The target is a [ribosomal protein bS18]-alanine N-acetyltransferase from a Clostridiaceae bacterium. The binding site spans a helix, several strands and the neighboring loops, and the starting design is a helical minibinder of 63 residues.

Target sequence: MQIVPMQKKHLKNVMAIEKESFGIDSWSLQFFQSELKSKLSHYICVIDKDNKIAGYAGCRMLFEDAEIVNICVAPPYRKLGIGKMMMRYFIDMWIDRKIQRAYLEVRVGNNVAINLYKKFGFETISTRKGYYKDGEDAYVMLLDINKL

Starting binder: MKKEIKELLKKFLRKQKYAFQKNGDDKKYEKIQKLLEKAIDAVENGKEEELEELLKEVEKILD

Folding the sequences together gives this model.
């Protein structure tokens, strides 16, 4: 498994995984195209030895703050530590860039993701009611990098 | 740069994602992104008058 920058050539397969994983809450192709052009954003793919996408993730960084925009493990590659690998990559990058705080939103019912984030030191700090299009609430989680 | 301006820009960045997840408007998201990038450039170049106008425009779009 290898982490590479997300590029236009990956977007067809990224979009297939995105739609399978998130359905109506999927980010659009236009969204990913815009993010690849943004100076604030940093997007990665995890590829296997056959150049298949095992996962992808993106964050935004501004001043001393970061925000995870998307983090997704392709269904065939789940339970192989891909999500942990991507999160470790971001935390190492955030430390290197002097980021002090990282934020994310997660469905209140997504215990697998919440448990992963807690293992890295994220803590729930608030709840956003009706955050998702189907009406599910989101937890807002914060990582204080200075406490690592 | 003024601490207040930095905190406002960080707040707008987070609100941008929230507005997209709630409304799903990709064009609105992209417009805010461009305005935020211009506002950051204005801060870095000391263009405070331009900055105020850009921030008002972002806030108007974000509700």

On the target, W27, F31, L40, L62, F63 and Y131 offer nonpolar surfaces among charged residues such as R60, E64, D65 and E67. The binder meets them with its first two helices. Each design mutates the baseline, the best binder so far, and is compared with it. All structures and outcomes here are computed predictions, untested by experiment.

## Design 1: Q21→K and E52→M

Predicted binding after Q21→K and E52→M is about unchanged. At position 21, in helix 1, lysine lies against the target's W27 and Y131 just as glutamine does. Position 52, in helix 3, makes no lasting contact with either side chain. The starting design remains the baseline.

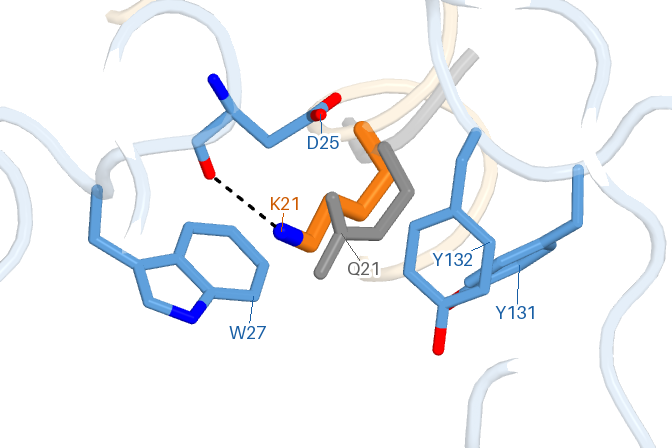
Q21→K with the target's D25, W27, Y131 and Y132, showing the old side chain in gray, the new in orange and target residues in blue. The close-ups each come from a single predicted structure, whose polar contacts are dashed; some don't hold up in repeat predictions, and the text doesn't count them.

## Design 2: K6→Q and D26→I

In the K6→Q, D26→I variant, the modeled interaction is strengthened. Position 6 keeps its contact with the target's F63. In helix 2, position 26 trades a hydrogen bond to the target's S28 for packing against its Q30 and F31, a ring that the binder's F20 now reaches too. Covering that ring with nonpolar side chains may explain the gain, though neither mutation is tested alone. Both enter the baseline.

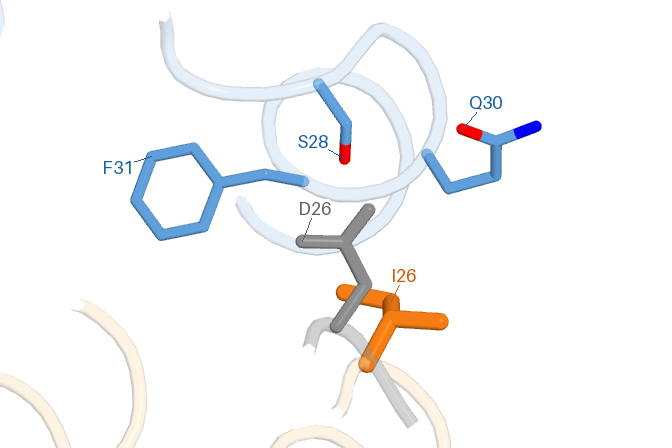
D26→I with the target's S28, Q30 and F31.

## Design 3: Q16→W and K17→H

Calculations indicate that Q16→W with K17→H, both in helix 1, disfavors complex formation. Tryptophan gives up glutamine's hydrogen bond to the target's R60 and finds no stable replacement. Histidine touches the target's W27, F31, R60 and V69, but lacks lysine's salt bridges to E67 and E105. The binder's L13 also loses its backbone hydrogen bond to R60. Either mutation could be responsible, and neither is kept.

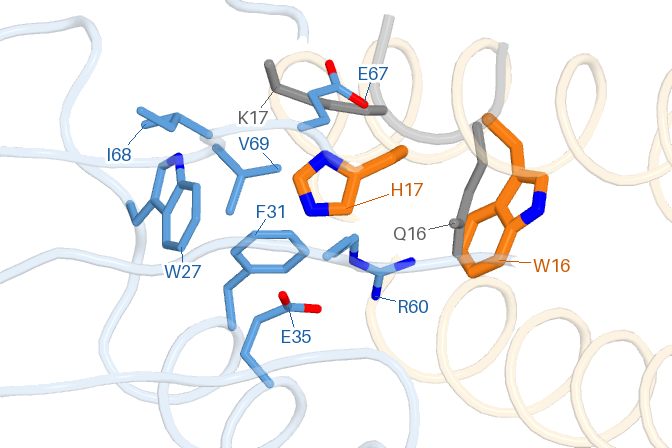
K17→H and Q16→W with the target's W27, F31, E35, R60, E67, I68 and V69.

## Design 4: E30→I and I40→V

The predicted effect of E30→I and I40→V on binding is favorable. In helix 2, isoleucine 30 rests on the target's S34 as glutamate did, while the shorter valine 40 loses the target's L40 and only grazes L62. The binder's E37 gains packing against the target's S38, but the contacts offer no clear explanation. The pair carries forward.

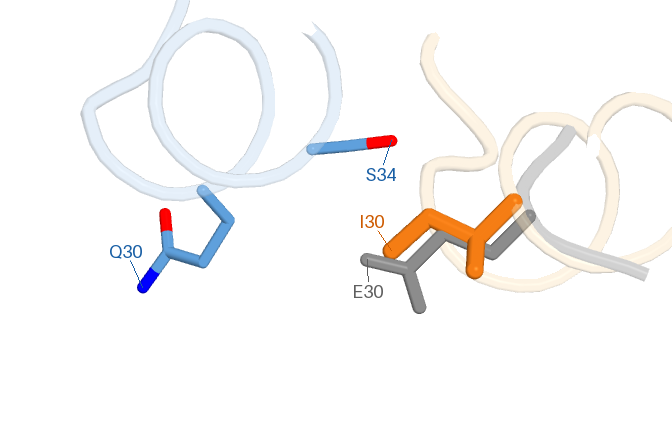
Binder mutation E30→I with the target's Q30 and S34.

## Design 5: Q6→R and L13→W

Modeling suggests that with Q6→R and L13→W the binder loses affinity. Arginine adds a salt bridge to the target's E64. Tryptophan, in the middle of helix 1, extends leucine's contacts with the target's R60 and L62 to M61, D65, A66 and E67. Meanwhile the binder's K17 loses its hydrogen bond to the target's I68 backbone. The baseline stays.

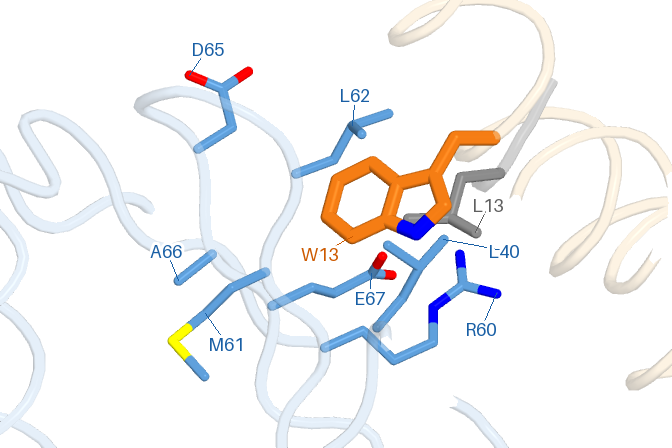
L13→W with the target's L40, R60, M61, L62, D65, A66 and E67.

## Design 6: Q21→H

In the modeled complex, the Q21→H variant binds less favorably than the baseline. Glutamine here touches the target's Y131 and Y132, whereas histidine reaches only Y131. The binder's K10, K17 and F20 also lose some packing, so the ring may shift how helix 1 sits on this baseline. Glutamine stays.

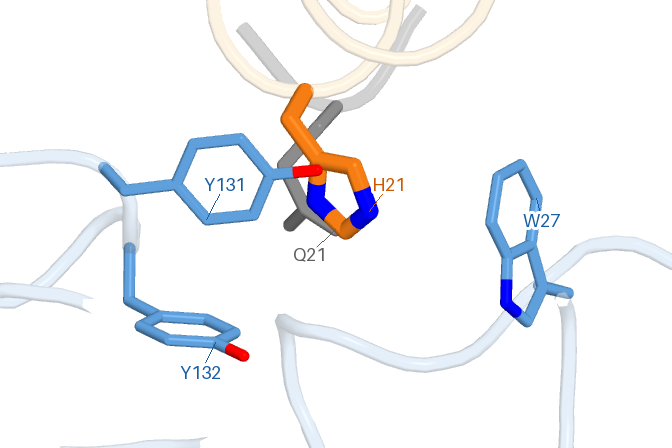
Q21→H with the target's W27, Y131 and Y132.

## Design 7: L13→W

With L13→W alone, predicted binding is reduced. Tryptophan again spreads across the target from R60 to E67, while the binder's K10 loses contact with the target's L62, and its K17 with V69. The bulky ring probably gains its contacts at its neighbors' expense, so touching more of the target need not mean fitting better. Leucine stays.

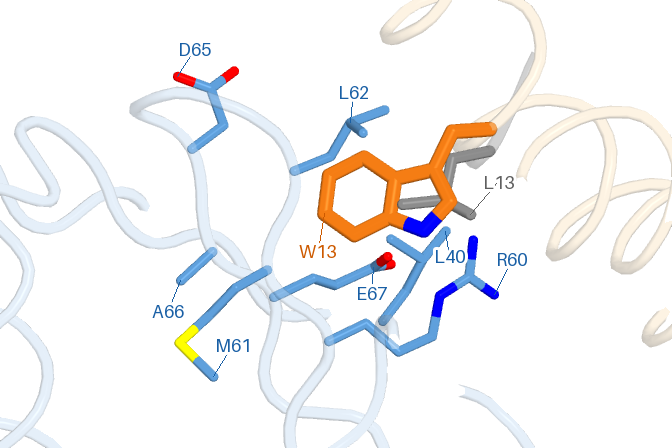
L13→W with the target's L40, R60, M61, L62, D65, A66 and E67.

## Design 8: Q6→R

In the Q6→R variant, the computed interaction is preserved. Arginine keeps the contact with the target's F63 and pairs with E64, while the binder's K17 loses its hydrogen bond to the target's I68 backbone. Salt bridges at the edge of an interface often add little, because water already stabilizes both charges. The baseline is unchanged.

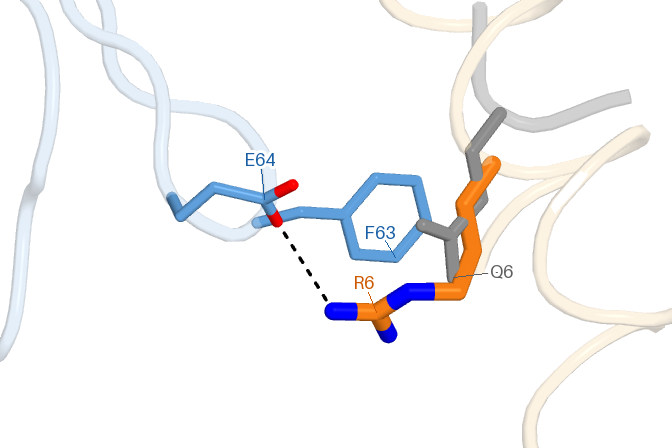
Q6→R with the target's F63 and E64.

## Design 9: L13→W and Q33→D

Calculations indicate that L13→W with Q33→D works against complex formation. This time tryptophan also loses the backbone hydrogen bond to the target's R60. Aspartate, in helix 2, hydrogen-bonds to the target's S38 but brings a negative charge close to its E35. Since tryptophan is unfavorable by itself, aspartate's share is unclear. Both are dropped.

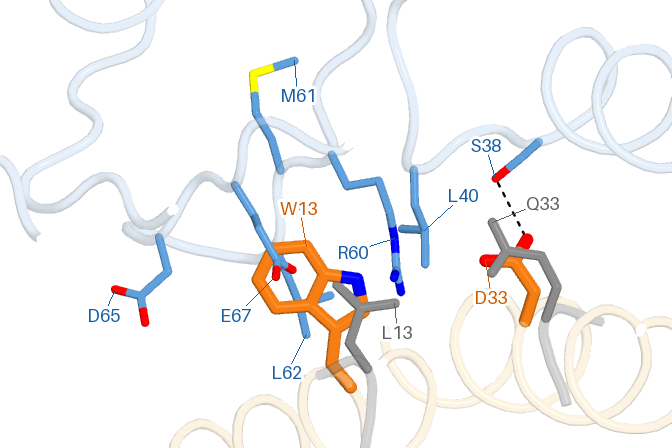
L13→W and Q33→D with the target's S38, L40, R60, M61, L62, D65 and E67.

## Design 10: Q16→N and Y29→L

The predicted effect of Q16→N and Y29→L is strongly detrimental. The shorter asparagine no longer hydrogen-bonds to the target's R60. In helix 2, leucine still touches the target's F31 but lacks tyrosine's hydrogen bonds to E35 and R60. The binder's L13 lets go of R60 as well, so the whole network around this arginine comes apart. The blame cannot be divided, and neither mutation is kept.

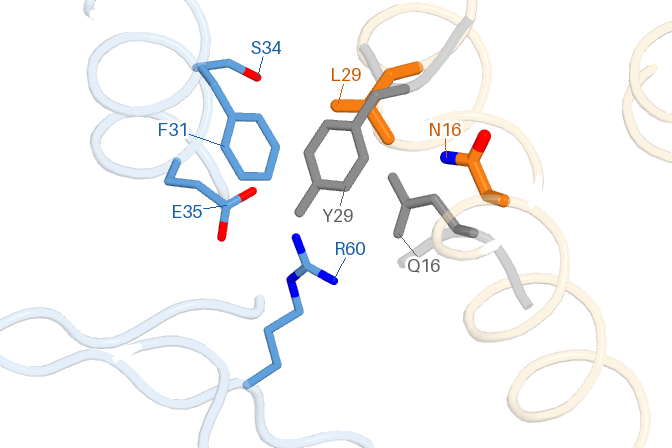
Y29→L and Q16→N with the target's F31, S34, E35 and R60.

## Design 11: K17→Y

Modeling suggests that the binder retains its affinity upon K17→Y. Lysine's salt bridges to the target's E67 and E105 disappear, as does its hydrogen bond to the I68 backbone. Tyrosine instead packs against the target's W27 and V69 and hydrogen-bonds to the V69 backbone. A positive charge appears dispensable here, though the tie leaves the baseline as it is.

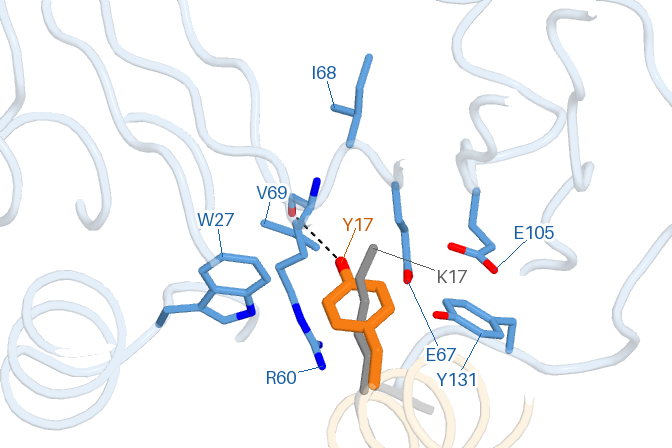
K17→Y with the target's W27, R60, E67, I68, V69, E105 and Y131.

## Design 12: Y29→F

In the model, the Y29→F variant binds about as favorably as the baseline. Removing the hydroxyl removes the hydrogen bonds to the target's E35 and R60, while the ring stays on F31. Those bonds therefore seem to contribute little, and are unlikely to explain design 10 on their own. Tyrosine remains.

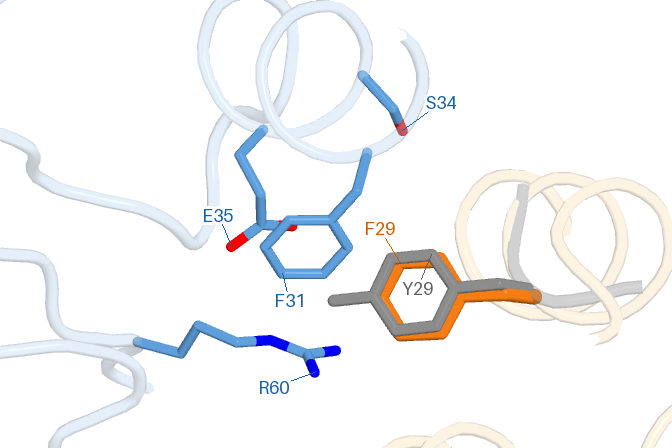
Y29→F with the target's F31, S34, E35 and R60.

## Design 13: L13→V

Predicted binding after L13→V is essentially unchanged. Valine keeps the target's L62 but loses both the packing and the backbone hydrogen bond with R60, while the binder's V40 settles against L62. This position seems to tolerate a smaller side chain better than a much larger one. The baseline keeps leucine.

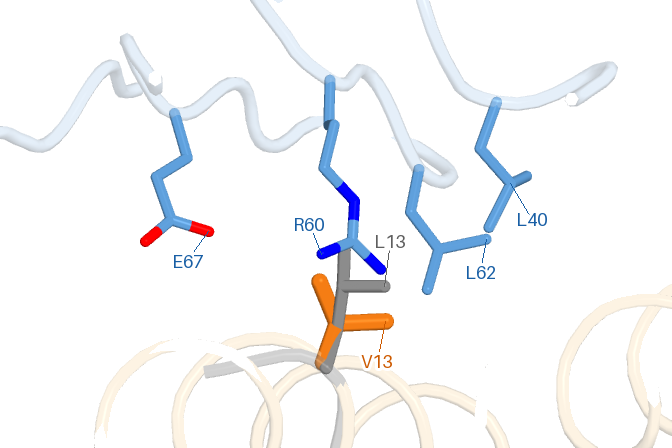
L13→V with the target's L40, R60, L62 and E67.

## Design 14: K17→L

In the K17→L variant, the predicted interaction is strengthened. Leucine keeps lysine's packing against the target's E67 and V69, without its salt bridges or its hydrogen bond to the I68 backbone. Burying a charge means stripping away its water, and lysine's partners may not repay that cost. Tyrosine is also uncharged yet only ties, so leucine's compact, nonpolar shape probably matters too. This becomes the baseline.

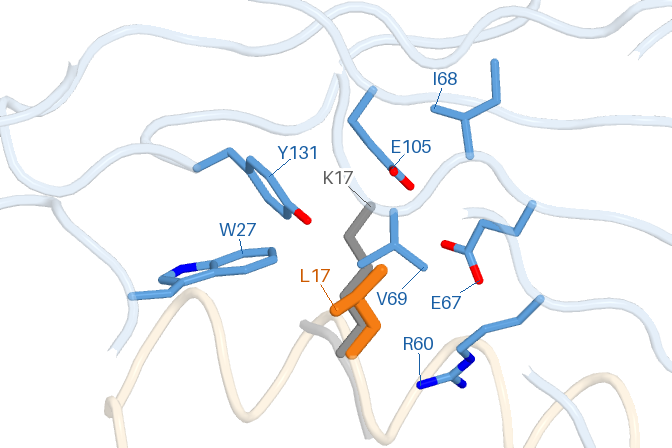
K17→L with the target's W27, R60, E67, I68, V69, E105 and Y131.

## Design 15: I26→L and Y29→M

Calculations indicate that I26→L with Y29→M strongly disfavors complex formation. Leucine touches the target's Q30 and F31 as isoleucine does. Methionine keeps F31 but loses E35 and R60. Because phenylalanine gives up the same partners harmlessly, the missing aromatic ring is a likely cause, echoing design 10. Both designs include a second mutation, however, which leaves room for doubt. The baseline holds.

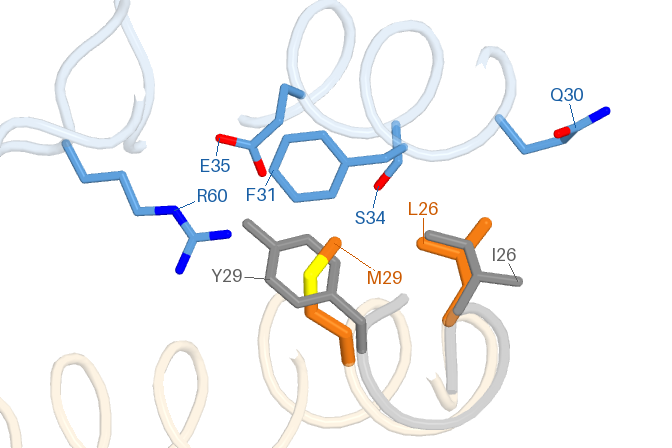
Y29→M and I26→L with the target's Q30, F31, S34, E35 and R60.

## Design 16: V43→F

The computed effect of V43→F on binding is favorable. Valine, late in helix 2, makes no sustained contact, whereas phenylalanine reaches the target's F63. The binder's helix 1 already leans on that loop residue, and another ring plausibly shields more of it from water. The mutation joins the baseline.

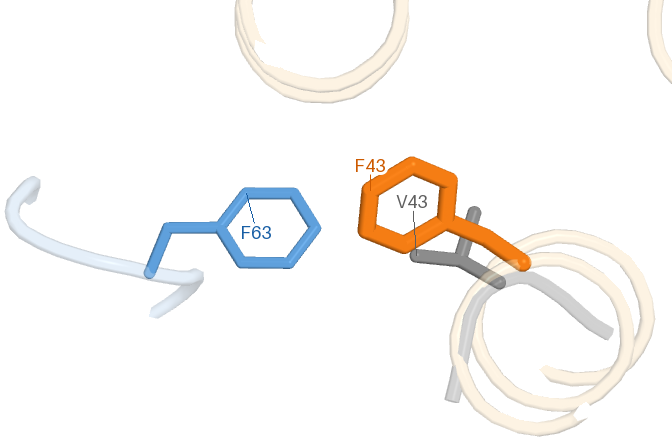
V43→F with the target's F63.

## Design 17: L13→W and Q21→H

Modeling suggests that L13→W with Q21→H costs the binder affinity. Histidine gains a hydrogen bond to the target's Y131 backbone but leaves W27. Tryptophan again broadens its own contacts, while the binder's R14 loses the target's Y103, and its L17 loses E67 and V69. This fits the crowding inferred earlier, though histidine may contribute. Neither is kept.

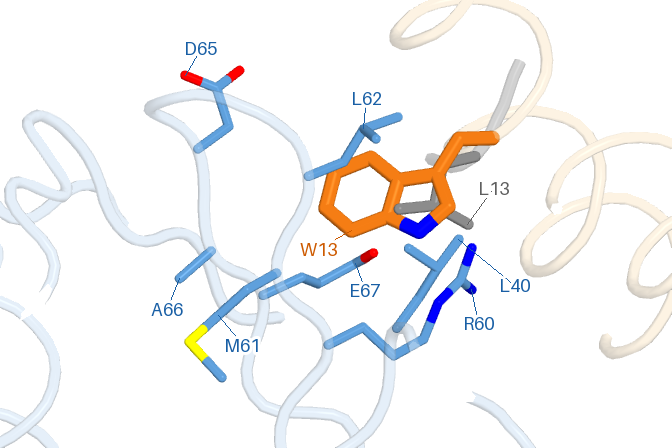
L13→W with the target's L40, R60, M61, L62, D65, A66 and E67.

## Design 18: Q6→R and Q21→H

In the modeled complex, the Q6→R, Q21→H variant binds about as well as the baseline. Arginine pairs with the target's E64, and histidine keeps both of glutamine's current partners, W27 and Y131. Histidine's cost thus seems to depend on its surroundings, or arginine may offset it. The baseline does not change.

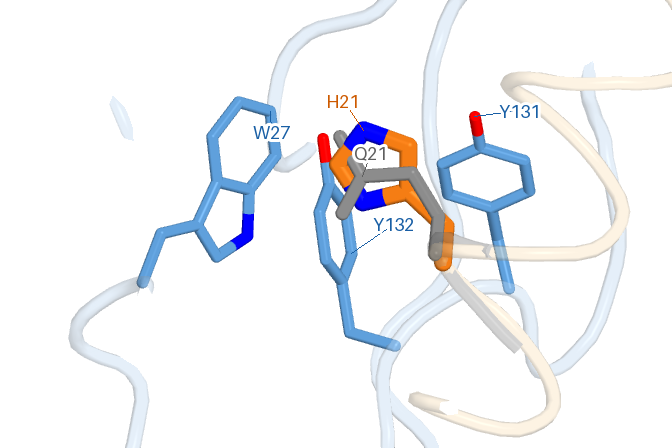
Q21→H with the target's W27, Y131 and Y132.

## Design 19: Q6→R

After Q6→R alone, predicted binding is again about the same. Arginine rests on the target's F63 and forms the salt bridge to E64, still with no apparent net benefit. Glutamine stays.

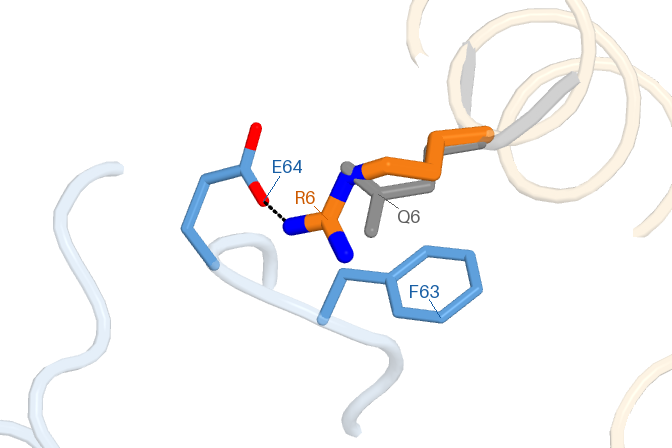
Q6→R with the target's F63 and E64.

## What this target wants from a binder

The best binder is design 16, which carries K6→Q, K17→L, D26→I, E30→I, I40→V and V43→F. It is predicted to bind far better than the starting design, with a confidently modeled interface.

Final binder: MKKEIQELLKKFLRKQLYAFQKNGDIKKYIKIQKLLEKAVDAFENGKEEELEELLKEVEKILD

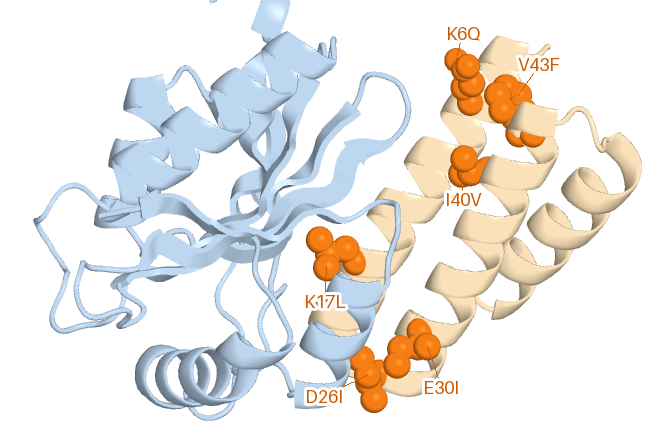
The final complex, with the target in pale blue, the binder in pale orange and side chains that differ from the start as orange spheres.

The predictions favor well-fitted nonpolar packing. The clearest cases, each tested alone, are leucine at binder position 17, against the target's W27, E67 and V69, and phenylalanine at 43, against its F63. The binder's F20, I26 and Y29 gather around the target's F31, and position 29 seems to need an aromatic ring, with the hydroxyl optional. Isoleucine at 26 and 30 and valine at 40 belong to favorable pairs, so their individual worth is unknown.

At binder position 13, the models prefer leucine or valine against the target's L62. Glutamine is the safest choice at 16, where it hydrogen-bonds to the target's R60, though it is never replaced alone. It also serves at 21, beside the target's W27 and Y131. The binder's K10, Y18 and E37 hold contacts from start to finish but are untested.

The predictions argue against tryptophan at binder position 13 and urge caution with non-aromatic residues at 29 and histidine at 21. They also give little reason to chase salt bridges: adding one at position 6 brings no gain, and leucine at 17 outperforms the charged lysine it replaces.